Mutational Analysis of an Antibody Fv Against Precorrin Methylase

The target was precorrin methylase from Rhodobacterales: MKIAGIGFRSGATIGSVLDAMERAGATGLRRLAVPAAKRDDPLISELIAQGFEVTPIPCETLARIATPTQSRISLHVYGTGSVAEACALAAGANSRLLVVRVVSADRMATAALAETGENS

The starting Fv, numbered sequentially along each chain, was: VH: QVQLQESGPGLVAPSQSLSITCTVSGFSLTSYNVNWVRQPPGKGLEWLGMINNDGDTYYNSALKSRLSISKDNSKSQVFLKMNSLHTDDTARYYCARFRWLSPAYWGQGTTVTVSS VL: DIVLTQSPASLSASVGETVTITCRASGNIYRVLAWYQQKQGKSPQLLVYYASSLADGVPSRFSGSGSGTQYSLKINSLQPDDFGSYYCQHQNPGSVTFGGGTKLEIK

Modelled complex:
């Protein structure tokens, strides 16, 4: 099954996330993975209200995941090269990236796409 | 060059079943939802249901007991079946790919008339 | 499920007038709302997405606005080609809903 990993800045909107997801070829996906540090952000409850399944990923898990792309903010905040890629890869077992990190037009959200074997 | 095209029976008798095929090109059914929408003559658009990229199906609650949507990803085809037809099911039936933030794509639609 | 209530159901106007069509949602839809134009005998065409973004090729005399539960489509300086039906739409991963439509007729 496919999972979209999502990173976002404070003040991002649902439109930011949807734009990043469309740019990642993830339109139609219901399953999202986000950093657990963001779980109380109002955007998360808004995404859930719109029917998305949101899985928070612990920061210690994110820090262990090597990613193809890098950002300074992600390295400083989460200890990984890309929070979106790390979230997507961490959400299931034996995951692989289908799409590396992409950025929304307003630069407020990022998305990556992974395929996972199982979630057990 | 995203395209969707419906193919259906044209005329169907009441109490029988409707089967319509949507053939898509220019995109993969493993990456996008496909929706079914109908429009009775002179009336508005009514969403019937969708099948998502993982194959989960969702239906208009008022019609759910009569609808079935399936797909064949390798053939780029989506199938609509509606049972127990009434004359009120006479409509133009569309398949469509909706996106939140990018162009929507509609088929040209196929007219289905339910008449004795 | 979200219900969209569109008003008015029909509207008569002259070329050159400005009209506003409204769409009320039964709950917050967070600006995830599209507007479609449908001319007689044609498939619907996207005008506006995400409440206020114009689709490619749509004239700037069309504008969308709104947030929360209240949304509007405004058409400035109506042209003969603008007459037809208009629908608002909301969607999420599990459902799609349309407003009941507004028929815009030449006066």
């Amino acid at each position: 099954m496919k999972i979209a990993g999502i990173g976002f800045r404070s003040g991002a909107t649902i439109g930011s996330v949807l734009d990043a997801m469309e740019r990642a070829g993830a339109t139609g996906l219901r399953r999202l993975a986000v950093p657990a540090a963001k779980r109380d952000d109002p955007l998360i409850s808004e995404l859930i209200a719109q029917g998305f399944e949101v899985t928070p990923i612990p920061c210690e898990t994110l820090a262990r995941i090597a990613t193809p792309t890098q950002s300074r903010i992600s390295l400083h905040v989460y200890g990984t090269g890309s929070v979106a890629e790390a979230c997507a890869l961490a959400a299931g077992a034996n995951s692989r990236l289908l799409v590396v990190r992409v950025v929304s037009a307003d630069r407020m959200a990022t998305a990556a796409l992974a395929e996972t074997g199982e979630n057990s | 060059q995203v395209q969707l095209q419906e193919s259906g029976p044209g005329l169907v008798a009441p109490s029988q079943s409707l089967s319509i095929t949507c053939t898509v090109s220019g995109f993969s059914l493993t990456s996008y939802n496909v929706n079914w929408v109908r429009q009775p003559p002179g009336k508005g658009l009514e969403w019937l249901g969708m099948i998502n990229n993982d194959g989960d199906t969702y239906y208009n609650s008022a019609l759910k007991s009569r609808l079935s949507i399936s797909k064949d990803n390798s053939k780029s085809q989506v199938f609509l079946k509606m049972n127990s037809l009434h004359t009120d099911d006479t409509a133009r039936y569309y398949c469509a790919r909706f996106r939140w933030l990018s162009p929507a794509y509609w088929g040209q639609g196929t007219t289905v008339t339910v008449s004795s | 499920d979200i219900v969209l209530t569109q008003s008015p159901a029909s509207l008569s106007a002259s070329v050159g007038e400005t009209v506003t069509i409204t769409c009320r949602a039964s709950g917050n839809i967070y600006r995830v709302l599209a507007w479609y134009q449908q001319k007689q005998g044609k498939s619907p065409q996207l005008l506006v997405y995400y409440a206020s973004s114009l689709a490619d090729g749509v004239p700037s005399r069309f504008s969308g606005s709104g947030s929360g539960t209240q949304y509007s489509l405004k058409i400035n300086s109506l042209q003969p080609d603008d007459f037809g039906s208009y629908y608002c739409q909301h969607q999420n991963p599990g459902s799609v809903t349309f407003g009941g439509g507004t028929k815009l007729e030449i006066k």

All structures and effects on binding were computed, and none was measured by experiment.

1. Heavy-chain W100Y, compared with the starting design, produced looser predicted binding. In CDR-H3, Trp100 had rested against target Leu18, Thr27 and Phe52, with its backbone hydrogen-bonded to target Glu22. Tyrosine kept only the Leu18 contact, and hydrogen bonds from heavy-chain Arg99 to the target Glu22 backbone and from light-chain His90 to target Gln50 also disappeared. The smaller ring probably could not span this largely nonpolar surface. The starting design remained the current lead.

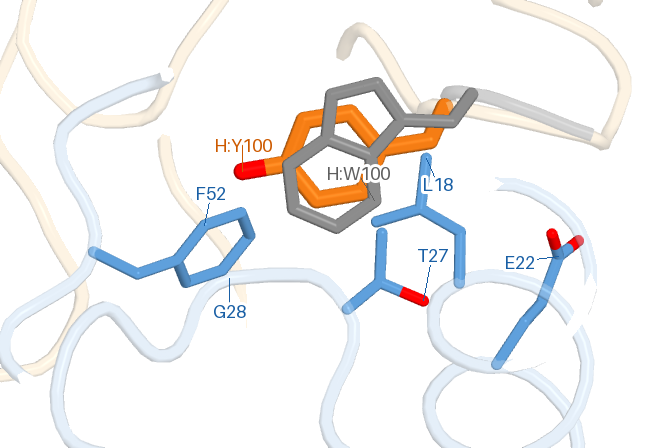
Heavy-chain W100Y, with the old side chain gray, the new one orange, and target Leu18, Glu22, Thr27 and Phe52 blue. Throughout, dashed lines are the polar contacts of just the one model drawn; the discussion ignores those that don't recur across predictions.

2. When light-chain N92T was introduced into the current lead, predicted binding improved. Both asparagine and threonine lay against target Gln50 from CDR-L3, so the local contacts did not explain the gain. Elsewhere, heavy-chain Asp54 acquired a hydrogen bond to the backbone of target Lys2. The mutation was carried forward.

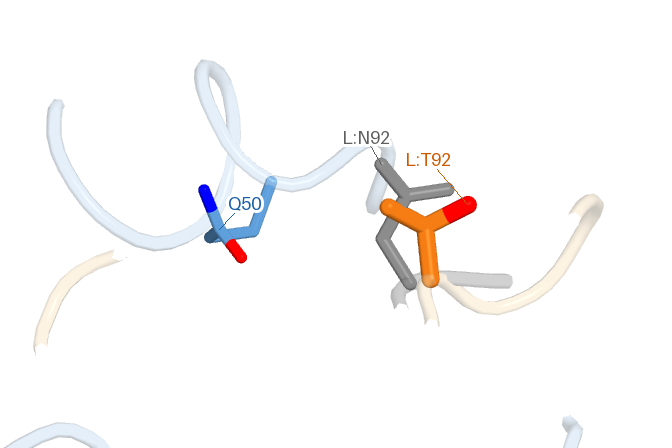
Light-chain N92T beside target Gln50.

3. Owing to light-chain H90S, the modelled complex weakened greatly. His90 in CDR-L3 had formed a hydrogen bond with target Gln50, a distance that serine may have been too short to bridge. The variant could not be placed reliably on the target, however, so its contacts were unknown. Histidine was retained.

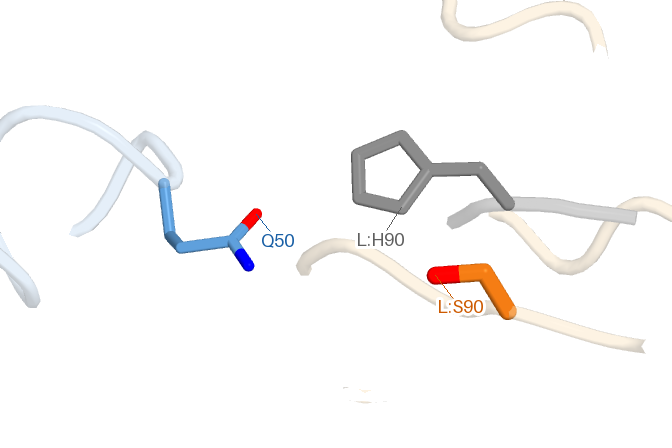
Light-chain H90S with target Gln50.

4. Heavy-chain T30V left the Fv about as potent a binder as the current lead in the prediction. This CDR-H1 position hydrogen-bonded to target Lys2 through its backbone both before and after, which probably made the threonine hydroxyl dispensable. The mutation was not adopted.

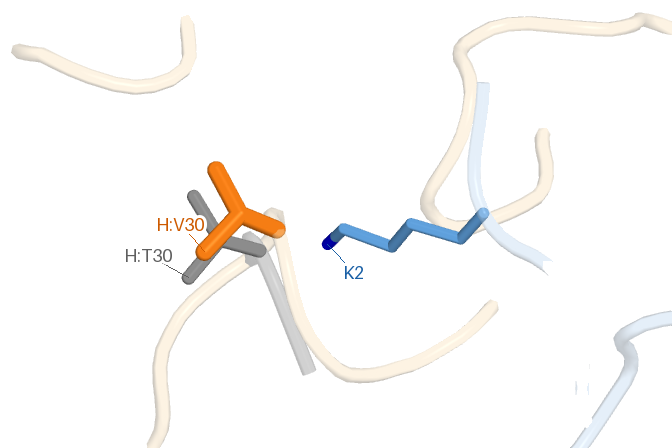
Heavy-chain T30V near target Lys2.

5. With light-chain Y30F and P93V present, the predicted hold on the target stayed about the same. In CDR-L1, Tyr30 had touched target Ile14, Glu46, Ala49 and Gln50, whereas phenylalanine reached only Glu46. In CDR-L3, Val93 preserved proline's contacts with target Arg30, Gly51 and Phe52 and added a hydrogen bond between its backbone and that of target Gln50. Heavy-chain Thr30 and Asp54 lost their contacts with target Lys2. Gains and losses may have cancelled, and neither mutation was kept.

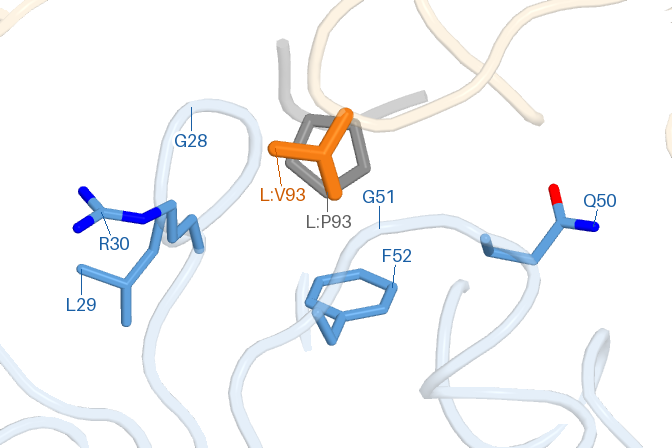
Light-chain P93V among target Arg30, Gln50, Gly51 and Phe52.

6. Heavy-chain D56V, compared with the current lead, produced roughly equivalent computed binding. Asp56 in CDR-H2 had formed a salt bridge with target Arg31, while valine found no lasting partner. Heavy-chain Asp54 also lost contact with target Lys2. These interactions apparently contributed little net benefit here, and the current lead was unchanged.

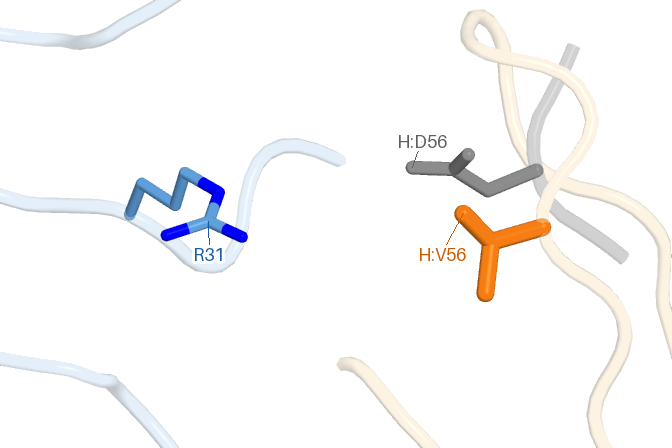
Heavy-chain D56V with target Arg31.

7. When heavy-chain N53D and D54E were introduced together, modelled binding improved. In CDR-H2, Asn53 had only grazed the target, but Asp53 formed a salt bridge with target Lys2. Glu54 retained the contact with target Met1 and the hydrogen bond to the Lys2 backbone, and exchanged packing against Lys2 for a salt bridge with target Arg31. An added negative charge and a longer acidic side chain plausibly suited this basic patch, although their separate contributions were unresolved. Both mutations joined light-chain N92T in the current lead.

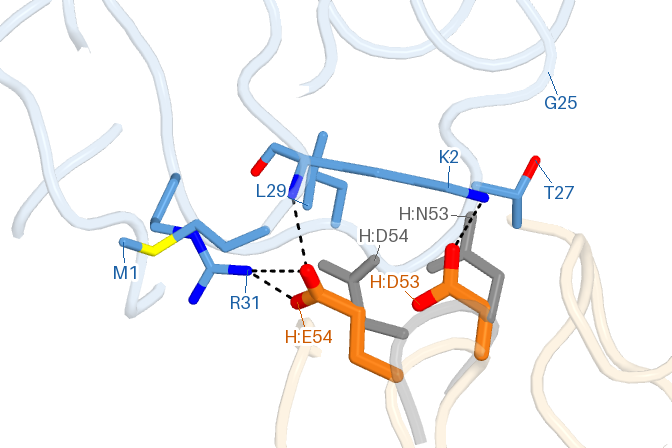
Heavy-chain N53D and D54E with target Met1, Lys2 and Arg31.

8. Owing to heavy-chain R99Y, the predicted complex weakened. Tyrosine maintained this CDR-H3 position's contact with target Thr27 but, being uncharged, could not replace the salt bridge to target Glu22. Neighboring heavy-chain Trp100 also ceased to pack against Glu22. Loss of the charge pair was the likely cause, and arginine was retained.

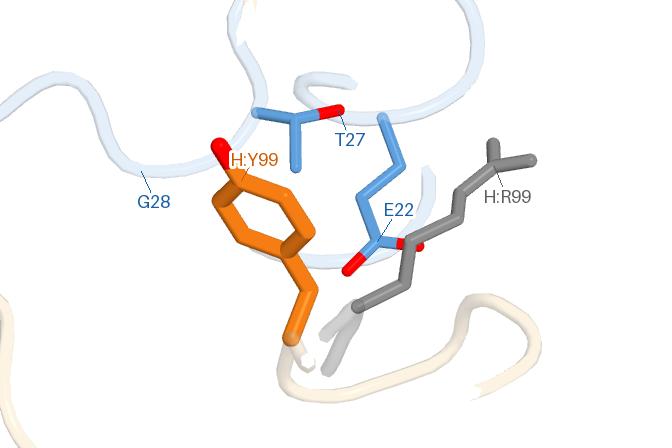
Heavy-chain R99Y near target Glu22, Thr27 and Gly28.

9. Heavy-chain S31N with light-chain T92Q was predicted to leave the Fv about equally potent at binding. Heavy-chain residue 31, in CDR-H1, merely brushed target Gly25 in either form, and light-chain Gln92 lay against target Gln50 as threonine had. The similar contacts were consistent with tolerance at both sites. Neither mutation was carried forward.

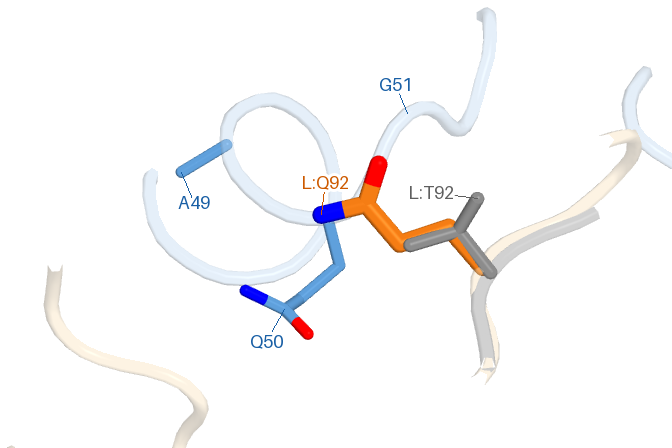
Light-chain T92Q beside target Ala49, Gln50 and Gly51.

10. With light-chain N28H and I29N present, the computed hold on the target loosened. In CDR-L1, residue 28 kept its backbone hydrogen bond to target Gln50, and residue 29 still scarcely reached that glutamine, so the contacts offered no explanation. Replacing a hydrophobic isoleucine with a polar residue may have unsettled the loop. The pair was discarded.

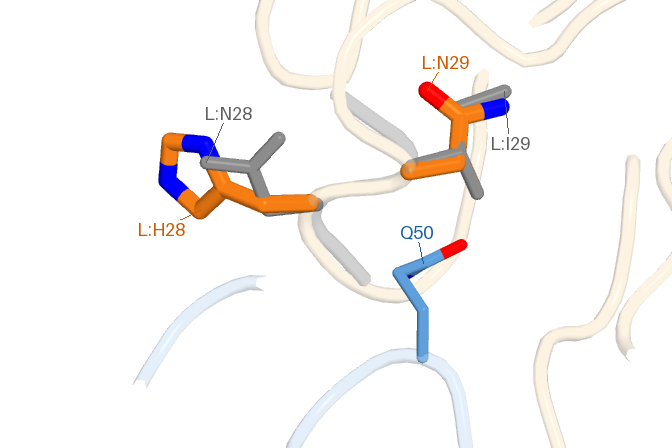
Light-chain N28H and I29N with target Gln50.

11. Heavy-chain E54L and R99Y, compared with the current lead, produced much looser predicted binding. Leu54 lay against target Lys2 but lacked glutamate's hydrogen bond to that residue, its contact with target Met1 and its salt bridge to target Arg31. Tyr99 again touched target Thr27 without pairing with Glu22. Heavy-chain Thr30 also lost its bond to target Lys2, and heavy-chain Trp100 withdrew from target Met21 and Gly28. The decline exceeded that from R99Y alone, suggesting that Glu54 mattered too. The current lead stood.

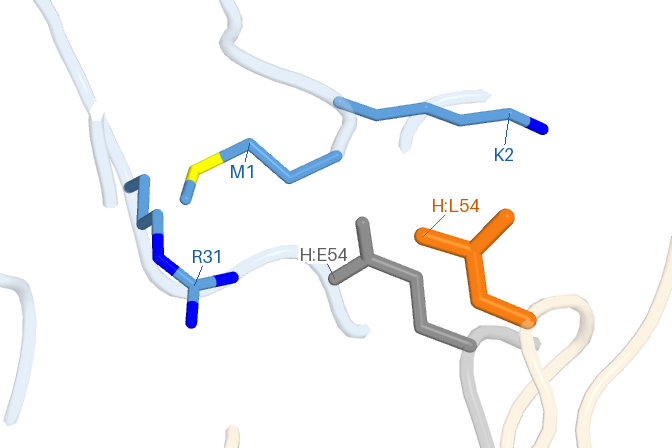
Heavy-chain E54L among target Met1, Lys2 and Arg31.

12. When heavy-chain D53S and light-chain P93V were introduced, modelled binding weakened. Ser53 traded the salt bridge with target Lys2 for a hydrogen bond to the target Gly28 backbone. Val93 added contact with target Gly51 and a backbone bond to target Gln50, and heavy-chain Asp56 paired with target Arg30. Against these gains, heavy-chain Trp100 lost target Met21 and Gly28, and light-chain Tyr30 lost target Ile14. Since P93V had been tolerated in variant 5, the missing Lys2 salt bridge was a plausible cause, though it was not isolated. Neither mutation was kept.

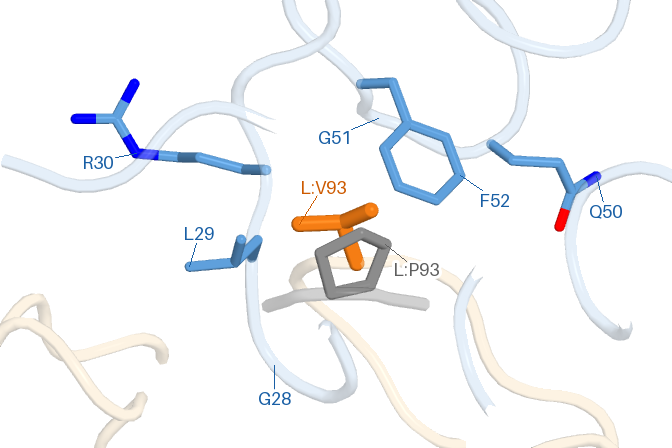
Light-chain P93V near target Arg30, Gln50, Gly51 and Phe52.

13. Owing to light-chain P93I, the computed complex weakened sharply. Like valine, isoleucine kept the contacts with target Arg30 and Phe52, reached Gly51 and bonded to the Gln50 backbone. However, light-chain Tyr30 lost target Ile14 and Gln50, and heavy-chain Trp100 lost target Gly28. The bulkier side chain may have shifted the Fv enough to outweigh its local gains. Proline was retained.

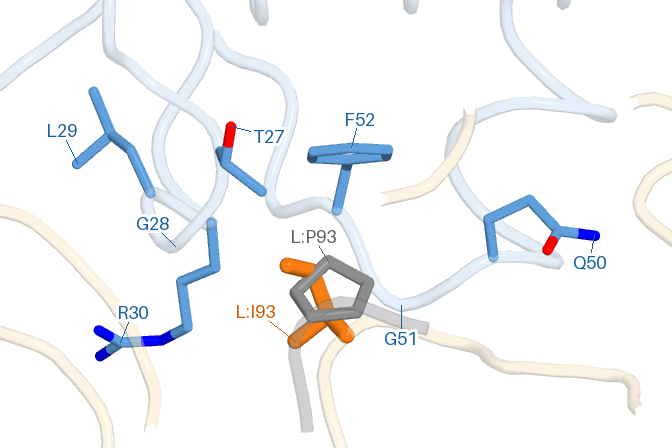
Light-chain P93I with target Arg30, Gln50, Gly51 and Phe52.

14. Heavy-chain N33S and W100M were predicted to render the Fv far less potent at binding than the current lead. Asn33 in CDR-H1 had only skimmed target Thr27 and Gly28, and serine made no persistent contact. Trp100 had covered target Leu18, Met21, Glu22, Thr27, Gly28 and Phe52, of which methionine retained only Leu18. The backbone bonds from heavy-chain residues 100 and 101 to target Glu22 vanished, as did the contact of light-chain Val32 with target Leu18, although light-chain Pro93 gained target Gly51. As in variant 1, removal of the broad indole ring was the likely difficulty, but N33S could have contributed. Both were discarded.

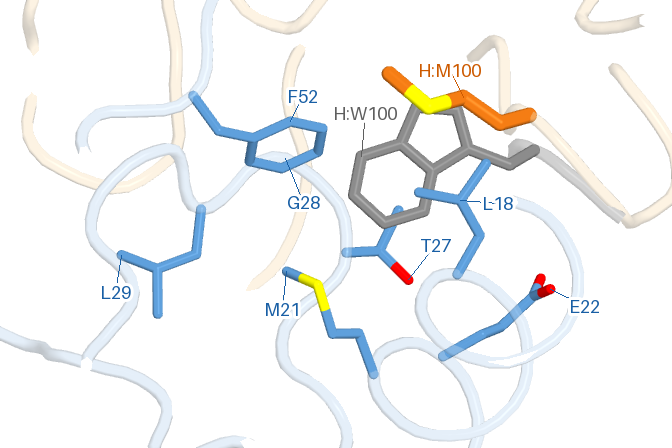
Heavy-chain W100M among target Leu18, Met21, Glu22, Thr27, Gly28 and Phe52.

15. With heavy-chain R99Q and light-chain Y30N present, the predicted hold loosened greatly. Arg99 had paired with target Glu22 and touched Thr27, while Tyr30 had lain against target Ile14, Glu46 and Gln50. No dependable arrangement of the complex emerged, so the loss of a positive charge and an aromatic ring remained a tentative joint explanation. The variant was set aside.

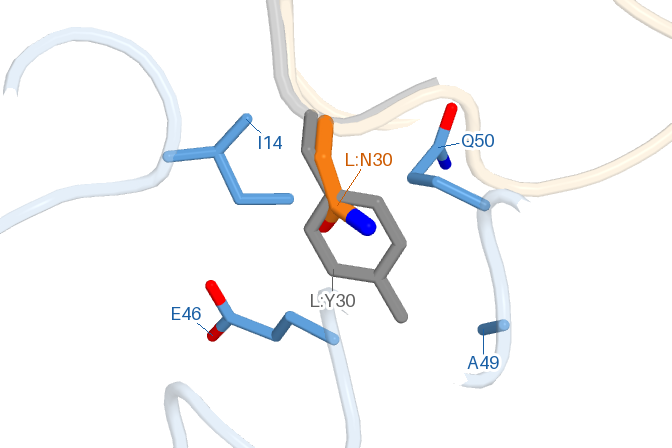
Light-chain Y30N with target Ile14, Glu46, Ala49 and Gln50.

The best design overall was variant 7, carrying light-chain N92T and heavy-chain N53D and D54E. It was predicted to bind far better than the starting Fv, with moderate confidence in the modelled interface.

Its sequence was: VH: QVQLQESGPGLVAPSQSLSITCTVSGFSLTSYNVNWVRQPPGKGLEWLGMINDEGDTYYNSALKSRLSISKDNSKSQVFLKMNSLHTDDTARYYCARFRWLSPAYWGQGTTVTVSS VL: DIVLTQSPASLSASVGETVTITCRASGNIYRVLAWYQQKQGKSPQLLVYYASSLADGVPSRFSGSGSGTQYSLKINSLQPDDFGSYYCQHQTPGSVTFGGGTKLEIK

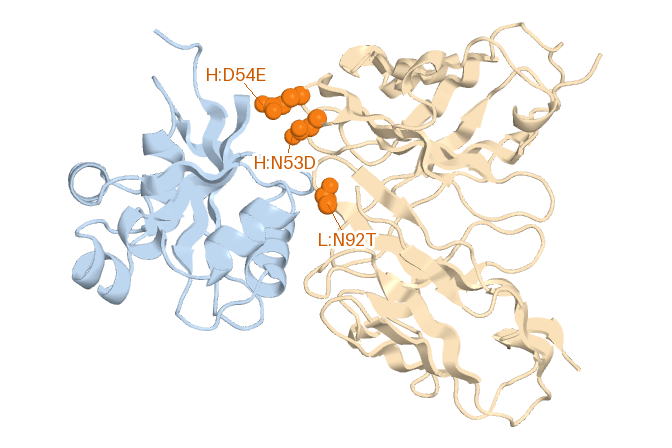
The final complex, with the target pale blue, the Fv pale orange and the side chains that differ from the start as orange spheres.

The predictions favored a binder anchored by heavy-chain CDR-H3, with tryptophan at position 100 spread across the target surface around Leu18 and Phe52, and arginine at 99 paired with target Glu22. They also favored acidic residues at heavy-chain 53 and 54, facing target Lys2 and Arg31. Around target Gln50, the preferred light chain had histidine at 90, threonine or possibly glutamine at 92, proline at 93 and, less certainly, an aromatic ring at 30. Heavy-chain positions 30, 31 and 56 tolerated the substitutions tried. The changes to avoid, by these predictions, were shrinking heavy-chain Trp100 or light-chain His90, removing the charges at heavy-chain 53, 54 or 99, combining light-chain N28H with I29N, and placing isoleucine at light-chain 93.